The target is a DUF2384 domain-containing protein from Oxalobacteraceae, with the sequence: MGAADKSVAERRRTARQGGDGECASFVRLFQAGPQYRIELIREGVAAREVAELSALLAVSKESLMDALGIPRATLNRKVRENRPLPPDESERVLGVKALIGQVQTMVEQSGNAEGFDTLAWLSRWLNTSVPALGGKTPASYLDTVEGQKYIANLLDMTQSGAYA

The starting design is a 66-residue minibinder, with the sequence: MKEEAKRILRKMAEYALEGDFEKFFTAQVDFVMVRSKLGEEEKEEVKRFYEEISEPIKEYEEKRRQ

Folding the sequences together gives this model.
């Protein structure tokens, strides 16, 4: 039997937990060891995943492609045919998926709150001009694996706390 | 950049008192980014400032982890 007089609210909370399952694959990707990620890179990310990811992040496909350094030629055809991206582009797409998983993991580990929307937060944060980056956006670093590592490490340092 | 770090720490304390996790989390990320740019003397000065204003931040973090 579900909750008593709060059954609608509890069903919403349960649905939110099920909706948080939408980030489960991203969390799995982030928490996986390098062997798993290498296999995914070598298999190639389906080109349609670029459009799917842009939709999740509420940005245009073109903006995400520019941020990741993915050329636009033939992409619509590759998406229609569900063709894979080459390994270097696949790695950069997977890197963004891993960032989603990283933020979700951080929020879950903080014990925080129902109502935090990882995708919306990350989309906003990636496109916010940051003084510590000389006014650039975090998205401007996504076109290289080194830039993605830099961003990921900065986020990770947040979890090690402010001061010992 | 040390003044930017201190400004962000004040914001973190404000957001902790308000219970606004999204703003608190964003400020935490911003702080870490600014701190990574500081030299060692600046980091020490910012640490001393943090110690002066940190109680709301520490209480908020402790409450959330429970």
């Amino acid at each position: 039997m579900g909750a008593a007089d709060k059954s609608v609210a509890e069903r919403r909370r349960t649905a939110r937990q099920g909706g948080d399952g939408e980030c489960a694959s991203f969390v799995r990707l982030f928490q996986a060891g390098p062997q798993y990620r290498i296999e995914l890179i070598r298999e190639g990310v389906a080109a349609r995943e670029v459009a799917e990811l842009s939709a999740l992040l509420a940005v245009s496909k073109e903006s995400l492609m520019d941020a990741l350094g993915i050329p636009r030629a033939t992409l619509n055809r590759k998406v229609r045919e569900n063709r894979p991206l080459p390994p270097d582009e696949s790695e950069r797409v997977l890197g963004v998926k891993a960032l989603i998983g990283q933020v979700q993991t951080m929020v879950e580990q903080s014990g925080n709150a129902e109502g935090f929307d990882t995708l919306a937060w990350l989309s906003r944060w990636l496109n916010t001009s940051v003084p510590a980056l000389g006014g650039k956006t975090p998205a401007s670093y996504l076109d290289t694996v080194e830039g993605q590592k830099y961003i990921a490490n900065l986020l990770d340092m947040t979890q090690s706390g402010a001061y010992a | 950049m040390k003044e930017e770090a201190k400004r962000i720490l004040r914001k973190m304390a404000e957001y902790a008192l308000e219970g606004d996790f999204e703003k608190f989390f964003t400020a935490q990320v911003d702080f870490v980014m600014v701190r990574s740019k500081l030299g060692e003397e600046e980091k020490e000065e910012v640490k001393r400032f943090y110690e002066e204003i940190s109680e709301p931040i520490k209480e908020y973090e402790e409450k959330r982890r429970q």

The site is largely hydrophobic. Helix 2 of the binder lies across it, setting F21 and F25 against a patch around target V107 and F116, and V29 and M33 against a stretch that includes target W121, W125, L154 and L155. Binder V32 meets target M157 and T158, while helix 3 reaches A162 and Y163 near the target's C terminus. Throughout, residues numbered above 100 belong to the target and the rest to the binder. Every structure here is computed, and every binding outcome is inferred from those models rather than measured.

## Mutant 1: Q28→K

With Q28→K, predicted binding is stronger. The glutamine in helix 2 rests against target T158, and the longer lysine keeps that contact while donating a hydrogen bond to the T158 backbone. Elsewhere, binder R64 gains a hydrogen bond to the backbone of N112, which F21 no longer touches. The new bonds plausibly account for the gain, and this mutant becomes the working design.

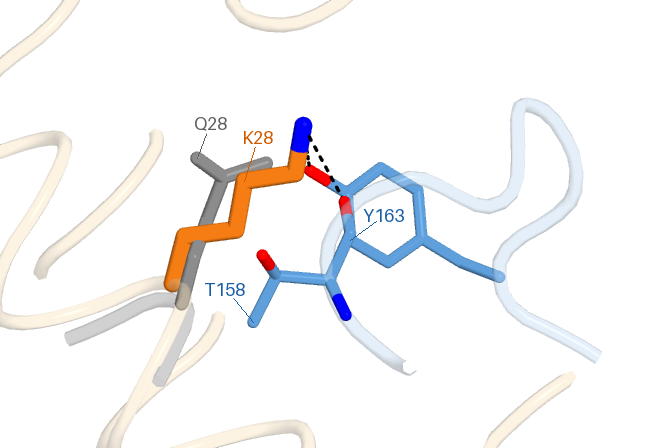
Q28→K beside T158 and Y163, with the old side chain in gray, the new one in orange and target residues in blue. The close-ups each come from a single predicted structure, whose polar contacts are dashed; the description keeps to bonds found in a majority of the models.

## Mutant 2: V29→G

V29→G is predicted to be very harmful. Valine sits among target W121, W125, L155 and T158, whereas glycine only grazes T158. Removing the side chain probably leaves a hydrophobic cavity and may loosen helix 2. Binder R64 also loses its hydrogen bonds to S110 and N112. Valine stays.

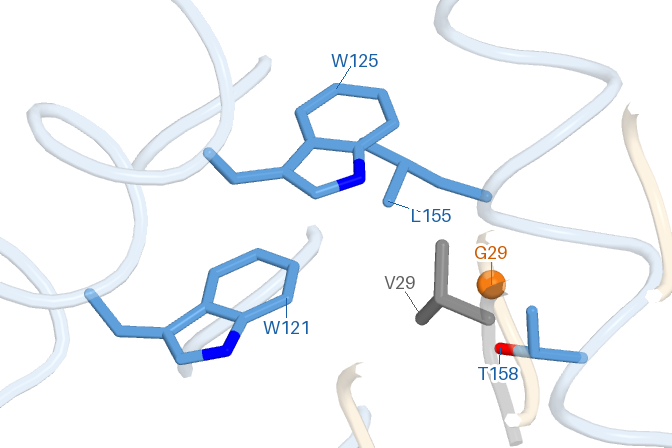
V29→G among target W121, W125, L155 and T158.

## Mutant 3: S36→N

Predicted affinity is essentially unchanged by S36→N. At this point in helix 2, serine and asparagine both merely brush target L154 and M157. Neither small polar side chain seems to offer much to these nonpolar neighbours, and the edit is not kept.

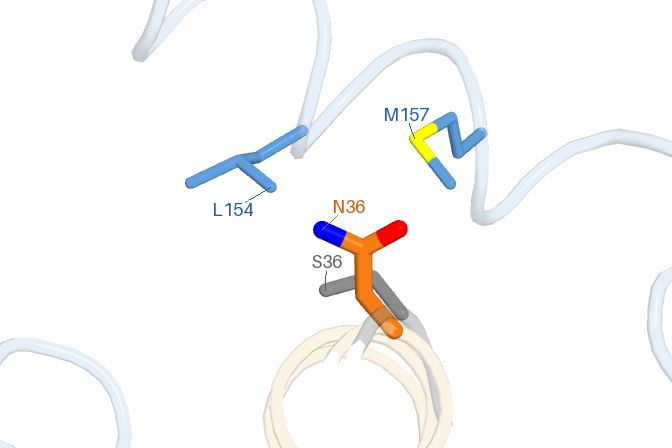
S36→N next to target L154 and M157.

## Mutant 4: R65→Q

The predicted effect of R65→Q is negative. The arginine, near the end of helix 3, lightly touches target S110, while glutamine makes no lasting contact. The cost may be indirect, since neighbouring R64 loses its hydrogen bonds to S110 and N112. The working design retains R65.

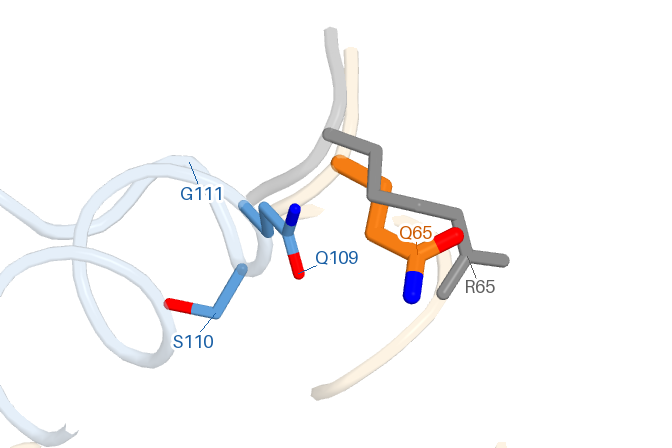
R65→Q near target Q109, S110 and G111.

## Mutant 5: E61→A

The E61→A mutant is predicted to bind far more weakly. Direct contacts do not explain this: the glutamate has no stable partner on the target, and alanine only skims A164. R64 again loses its hydrogen bonds, so E61, one helical turn away, may help position that arginine. The edit is discarded.

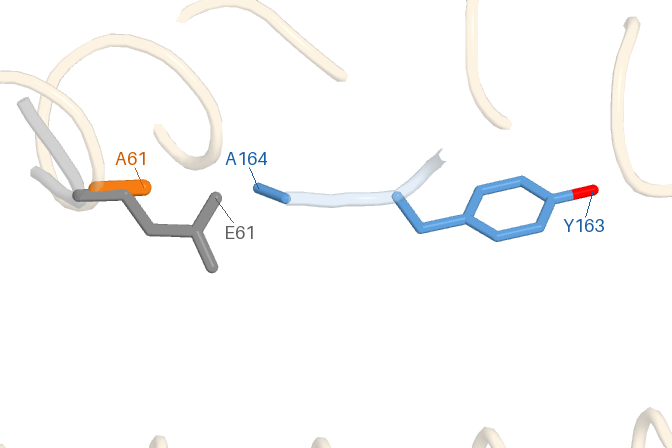
E61→A near target Y163 and A164.

## Mutant 6: D30→Y, V32→A, S36→H

Together, D30→Y, V32→A and S36→H increase predicted affinity. Tyrosine lies against target W125 and V130, where aspartate had no regular contact. Histidine settles onto L154 and M157, which serine hardly reached, and alanine preserves valine's contacts with M157 and T158. The rings probably cover more hydrophobic surface, although no single edit can be credited. All three join K28 in the working design.

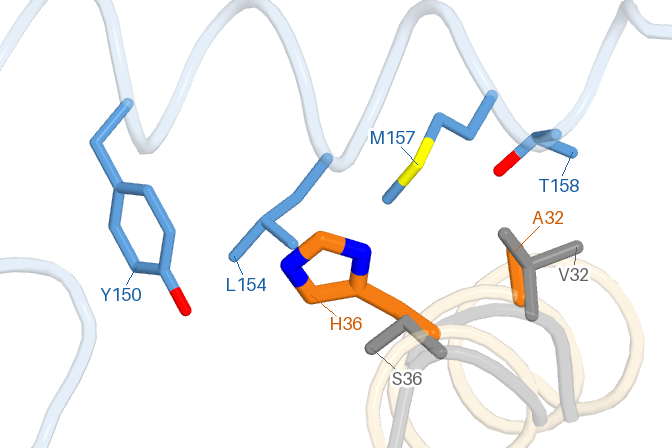
V32→A and S36→H with target Y150, L154, M157 and T158.

## Mutant 7: F25→Q, F31→M, K47→V

Combining F25→Q, F31→M and K47→V has a strongly negative predicted effect. The binder can no longer be placed reliably, so its new contacts are unknown. In the working design, F25 nestles among target V103, M106, V107, F116 and W121, F31 leans on Y163, and K47 grazes it. Polar glutamine in that hydrophobic cluster is a likely culprit, though unproven. None of the edits is kept.

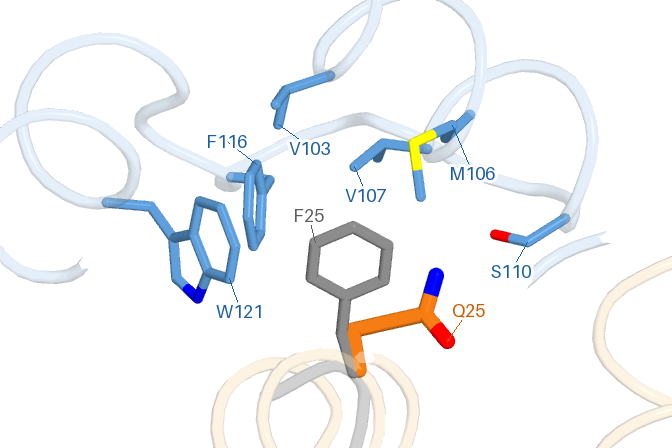
F25→Q, overlaid on the earlier design's pose, with target V103, M106, V107, F116 and W121.

## Mutant 8: V34→A, R35→F, K63→R

Predicted binding is weaker with V34→A, R35→F and K63→R. Alanine gives up valine's faint contact with target A132, phenylalanine meets A162 as arginine did, and position 63 stays out of the interface. Binder H36 also slips off L154. These small changes single out no cause, and the working design stands.

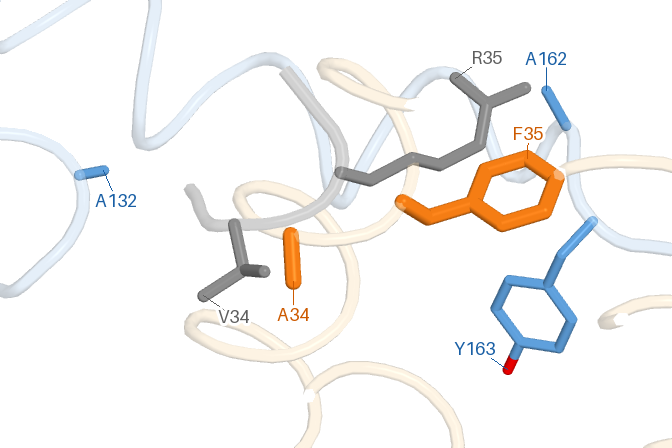
R35→F and V34→A with target A132, A162 and Y163.

## Mutant 9: A32→L

A32→L decreases predicted affinity. Alanine fits against target M157 and T158, yet the larger leucine manages only a glancing contact with M157. Since valine also touched both residues, the space appears to accept compact side chains more readily than a longer one. Alanine is retained.

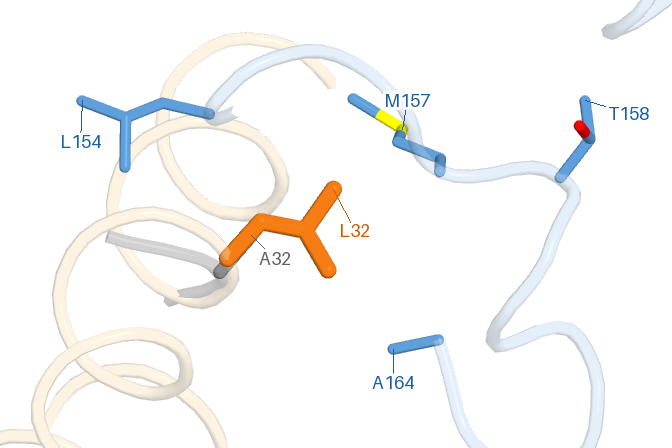
A32→L with target L154, M157, T158 and A164.

## Mutant 10: K2→L, R35→F, K63→R

The set K2→L, R35→F and K63→R is predicted to be harmless, but brings no gain and is not adopted. Positions 2 and 63 remain off the interface. Position 35 shifts from target A162 to Y163, and binder Y50 picks up A164. Comparison with mutant 8 casts suspicion on V34→A there, although K2→L could be compensating here.

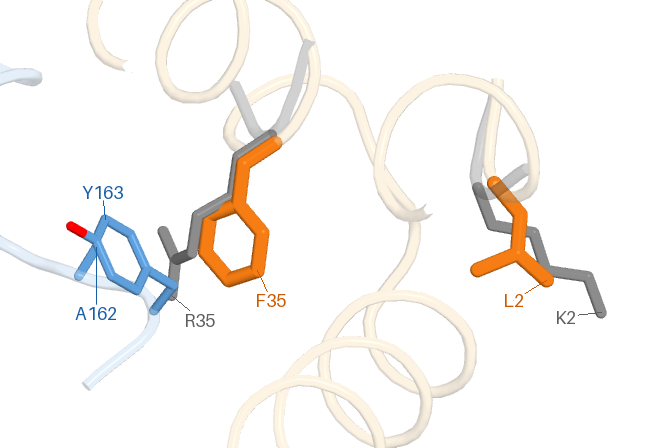
R35→F and K2→L, shown with target A162 and Y163.

## Mutant 11: V29→D, M33→S, E61→K

With V29→D, M33→S and E61→K, predicted affinity falls sharply, and the modelled complex is too uncertain to assign contacts. V29 normally sits against target W121, W125 and L155, and M33 against W125, V130, L133 and L154. Burying a charge and a short polar group there should be costly, and the charge reversal at 61 may add to the damage. The set is rejected.

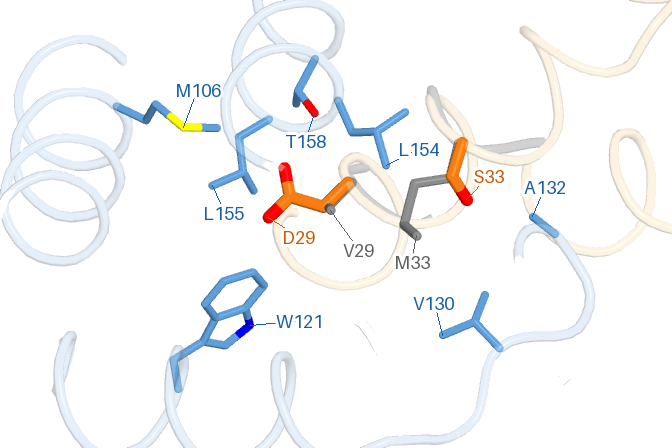
V29→D and M33→S, overlaid on the earlier design's pose, with target W121, V130, L154 and L155.

## Mutant 12: M1→K

M1→K leaves predicted binding about the same. The binder's first residue loses its contact with target A132, while K28 gains one with Y163. The terminal methionine seems to contribute little, but it remains in the working design.

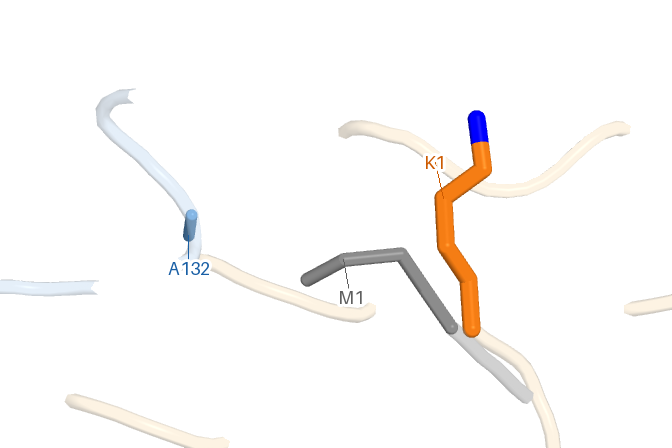
M1→K near target A132.

## Mutant 13: K47→R

The predicted effect of K47→R is neutral. Lysine in helix 3 just reaches target Y163, whereas arginine rests on A164. The charge is conserved and the new contact at the target's tip apparently adds little, so lysine stays.

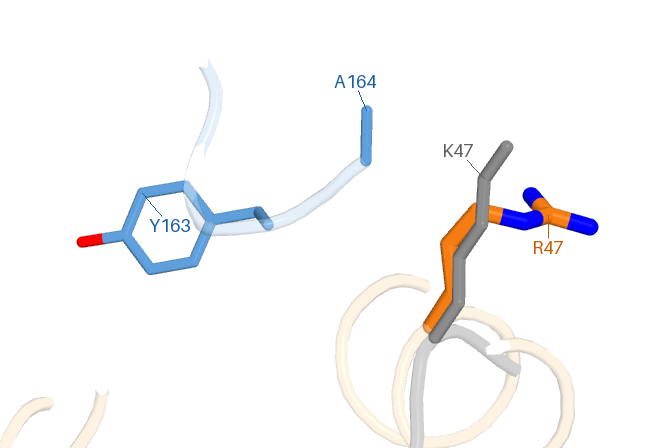
K47→R beside target Y163 and A164.

## Mutant 14: T26→Y, K47→W, Y50→F

The mutant carrying T26→Y, K47→W and Y50→F is predicted to bind much more weakly. Y26 lies against target W121 and W125, W47 covers Y163 and A164, and F50 holds on to Y163. However, threonine's hydrogen bond to W121 disappears, Y30 loses W125, and R64 loses its bond to S110. The added bulk may displace better interactions than it supplies, even with K28 bonding to the T158 backbone. The edits are dropped.

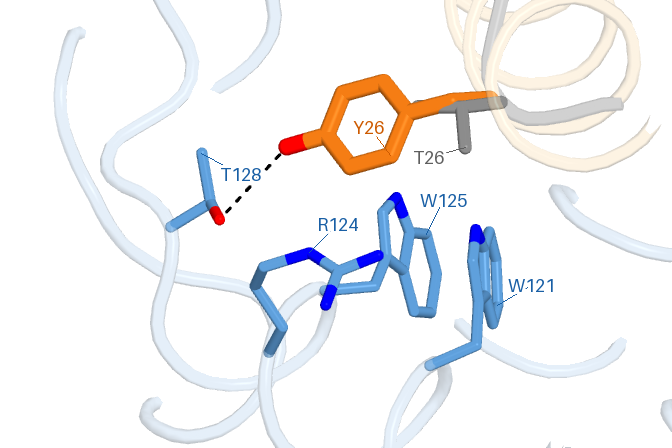
T26→Y with target W121, R124, W125 and T128.

## Mutant 15: G39→S

G39→S makes no appreciable difference to predicted affinity. Neither residue engages the target from this binder loop. H36 gains a hydrogen bond to target Y150 and K28 a contact with Y163, without evident benefit, and glycine is kept.

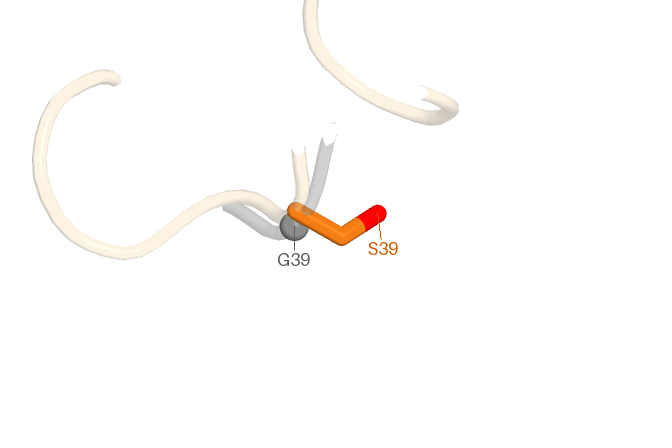
G39→S, with no target residue close enough to be drawn.

## Mutant 16: H36→R, K43→Y, K47→M

H36→R, K43→Y and K47→M are jointly predicted to be very harmful. Arginine keeps target L154 but exchanges M157 for Y150. Y43 forms a new hydrogen bond to the A162 backbone, and M47 sits more firmly on Y163. Losing histidine's fit against M157, along with R64's bond to S110, may outweigh these gains, though the contacts hardly explain so large a drop. The working design is unchanged.

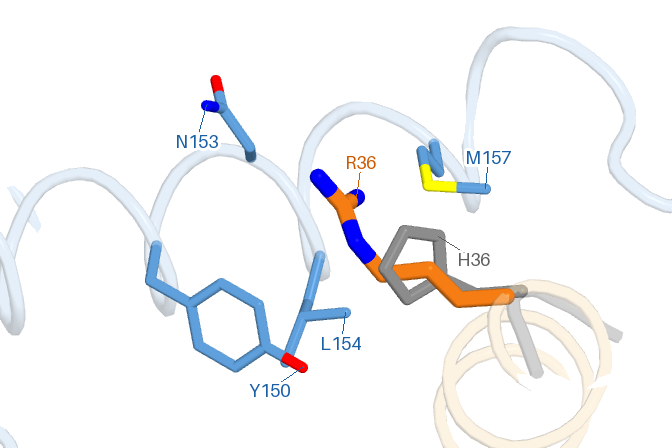
H36→R with target Y150, N153, L154 and M157.

## Mutant 17: V29→S, E61→M, R64→H

Predicted binding is far weaker after V29→S, E61→M and R64→H. Serine touches target W121 and T158 and hydrogen-bonds to W125, but loses valine's contact with L155. M61 reaches A164, while histidine fails to reproduce arginine's bonds to S110 and N112. A polar group in the hydrophobic centre and a loosened helix 3 could both contribute, and nothing is carried forward.

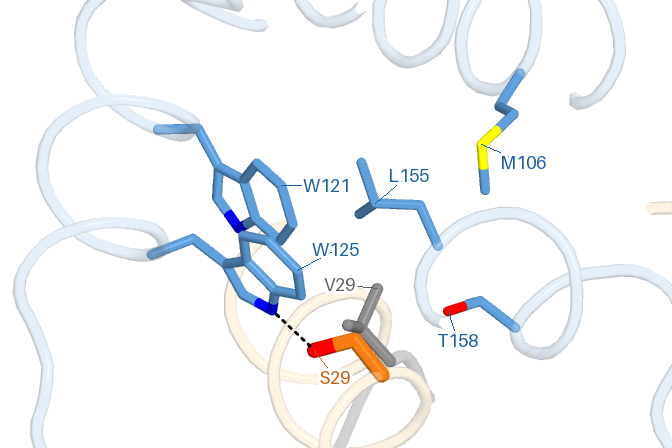
V29→S among target M106, W121, W125, L155 and T158.

## Mutant 18: E22→D, M33→V, Y50→F

Predicted affinity decreases with E22→D, M33→V and Y50→F. Aspartate preserves the salt bridge to target R124, and phenylalanine still meets Y163. Valine keeps L133 and L154 but falls short of W125 and V130, suggesting that methionine's length matters. R64 also trades its usual hydrogen bonds for one to the N112 side chain, so the cause may be shared. These edits are set aside.

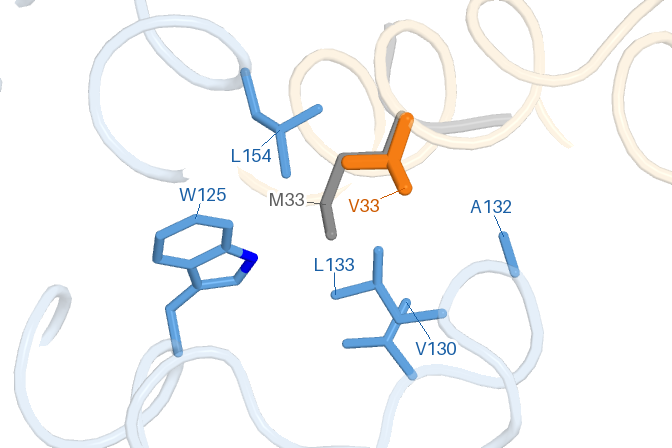
M33→V with target W125, V130, A132, L133 and L154.

## The final design

The best design is mutant 6, which carries Q28→K, D30→Y, V32→A and S36→H and is predicted to bind far more tightly than the starting design, through a confidently modelled interface.

Its sequence is: MKEEAKRILRKMAEYALEGDFEKFFTAKVYFAMVRHKLGEEEKEEVKRFYEEISEPIKEYEEKRRQ

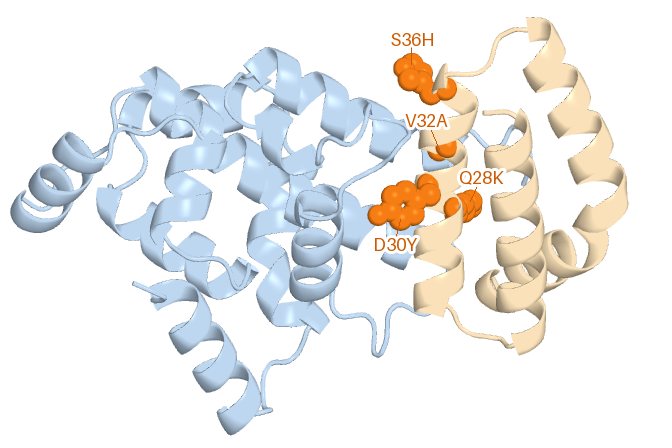
The final complex, with the target in pale blue, the binder in pale orange and side chains that differ from the start as orange spheres.

## What the target wants from a binder

The predictions favor a helix with a continuous hydrophobic face: aromatic F21 and F25 by target V107 and F116, nonpolar V29 against W121 and W125, and a long, flexible M33 spanning W125 to L154. They favor a compact residue at 32 together with rings at 30 and 36, a combination whose benefit is seen only as a group.

Around this face, the favored design has lysine at 28 against target T158, a salt bridge from E22 to R124, and hydrogen bonds from T26 to W121 and from R64 to S110 and the N112 backbone. E61 and R65 appear worth keeping despite scant contact, perhaps because they support R64. Positions 1, 39 and 47 tolerate the single edits tried.

The predictions disfavor glycine at 29 and leucine at 32. With less certainty, because the edits come in groups, they also argue against polar residues at 25, 29 or 33, a shortened side chain at 33, and extra bulk at 26 that sacrifices a hydrogen bond.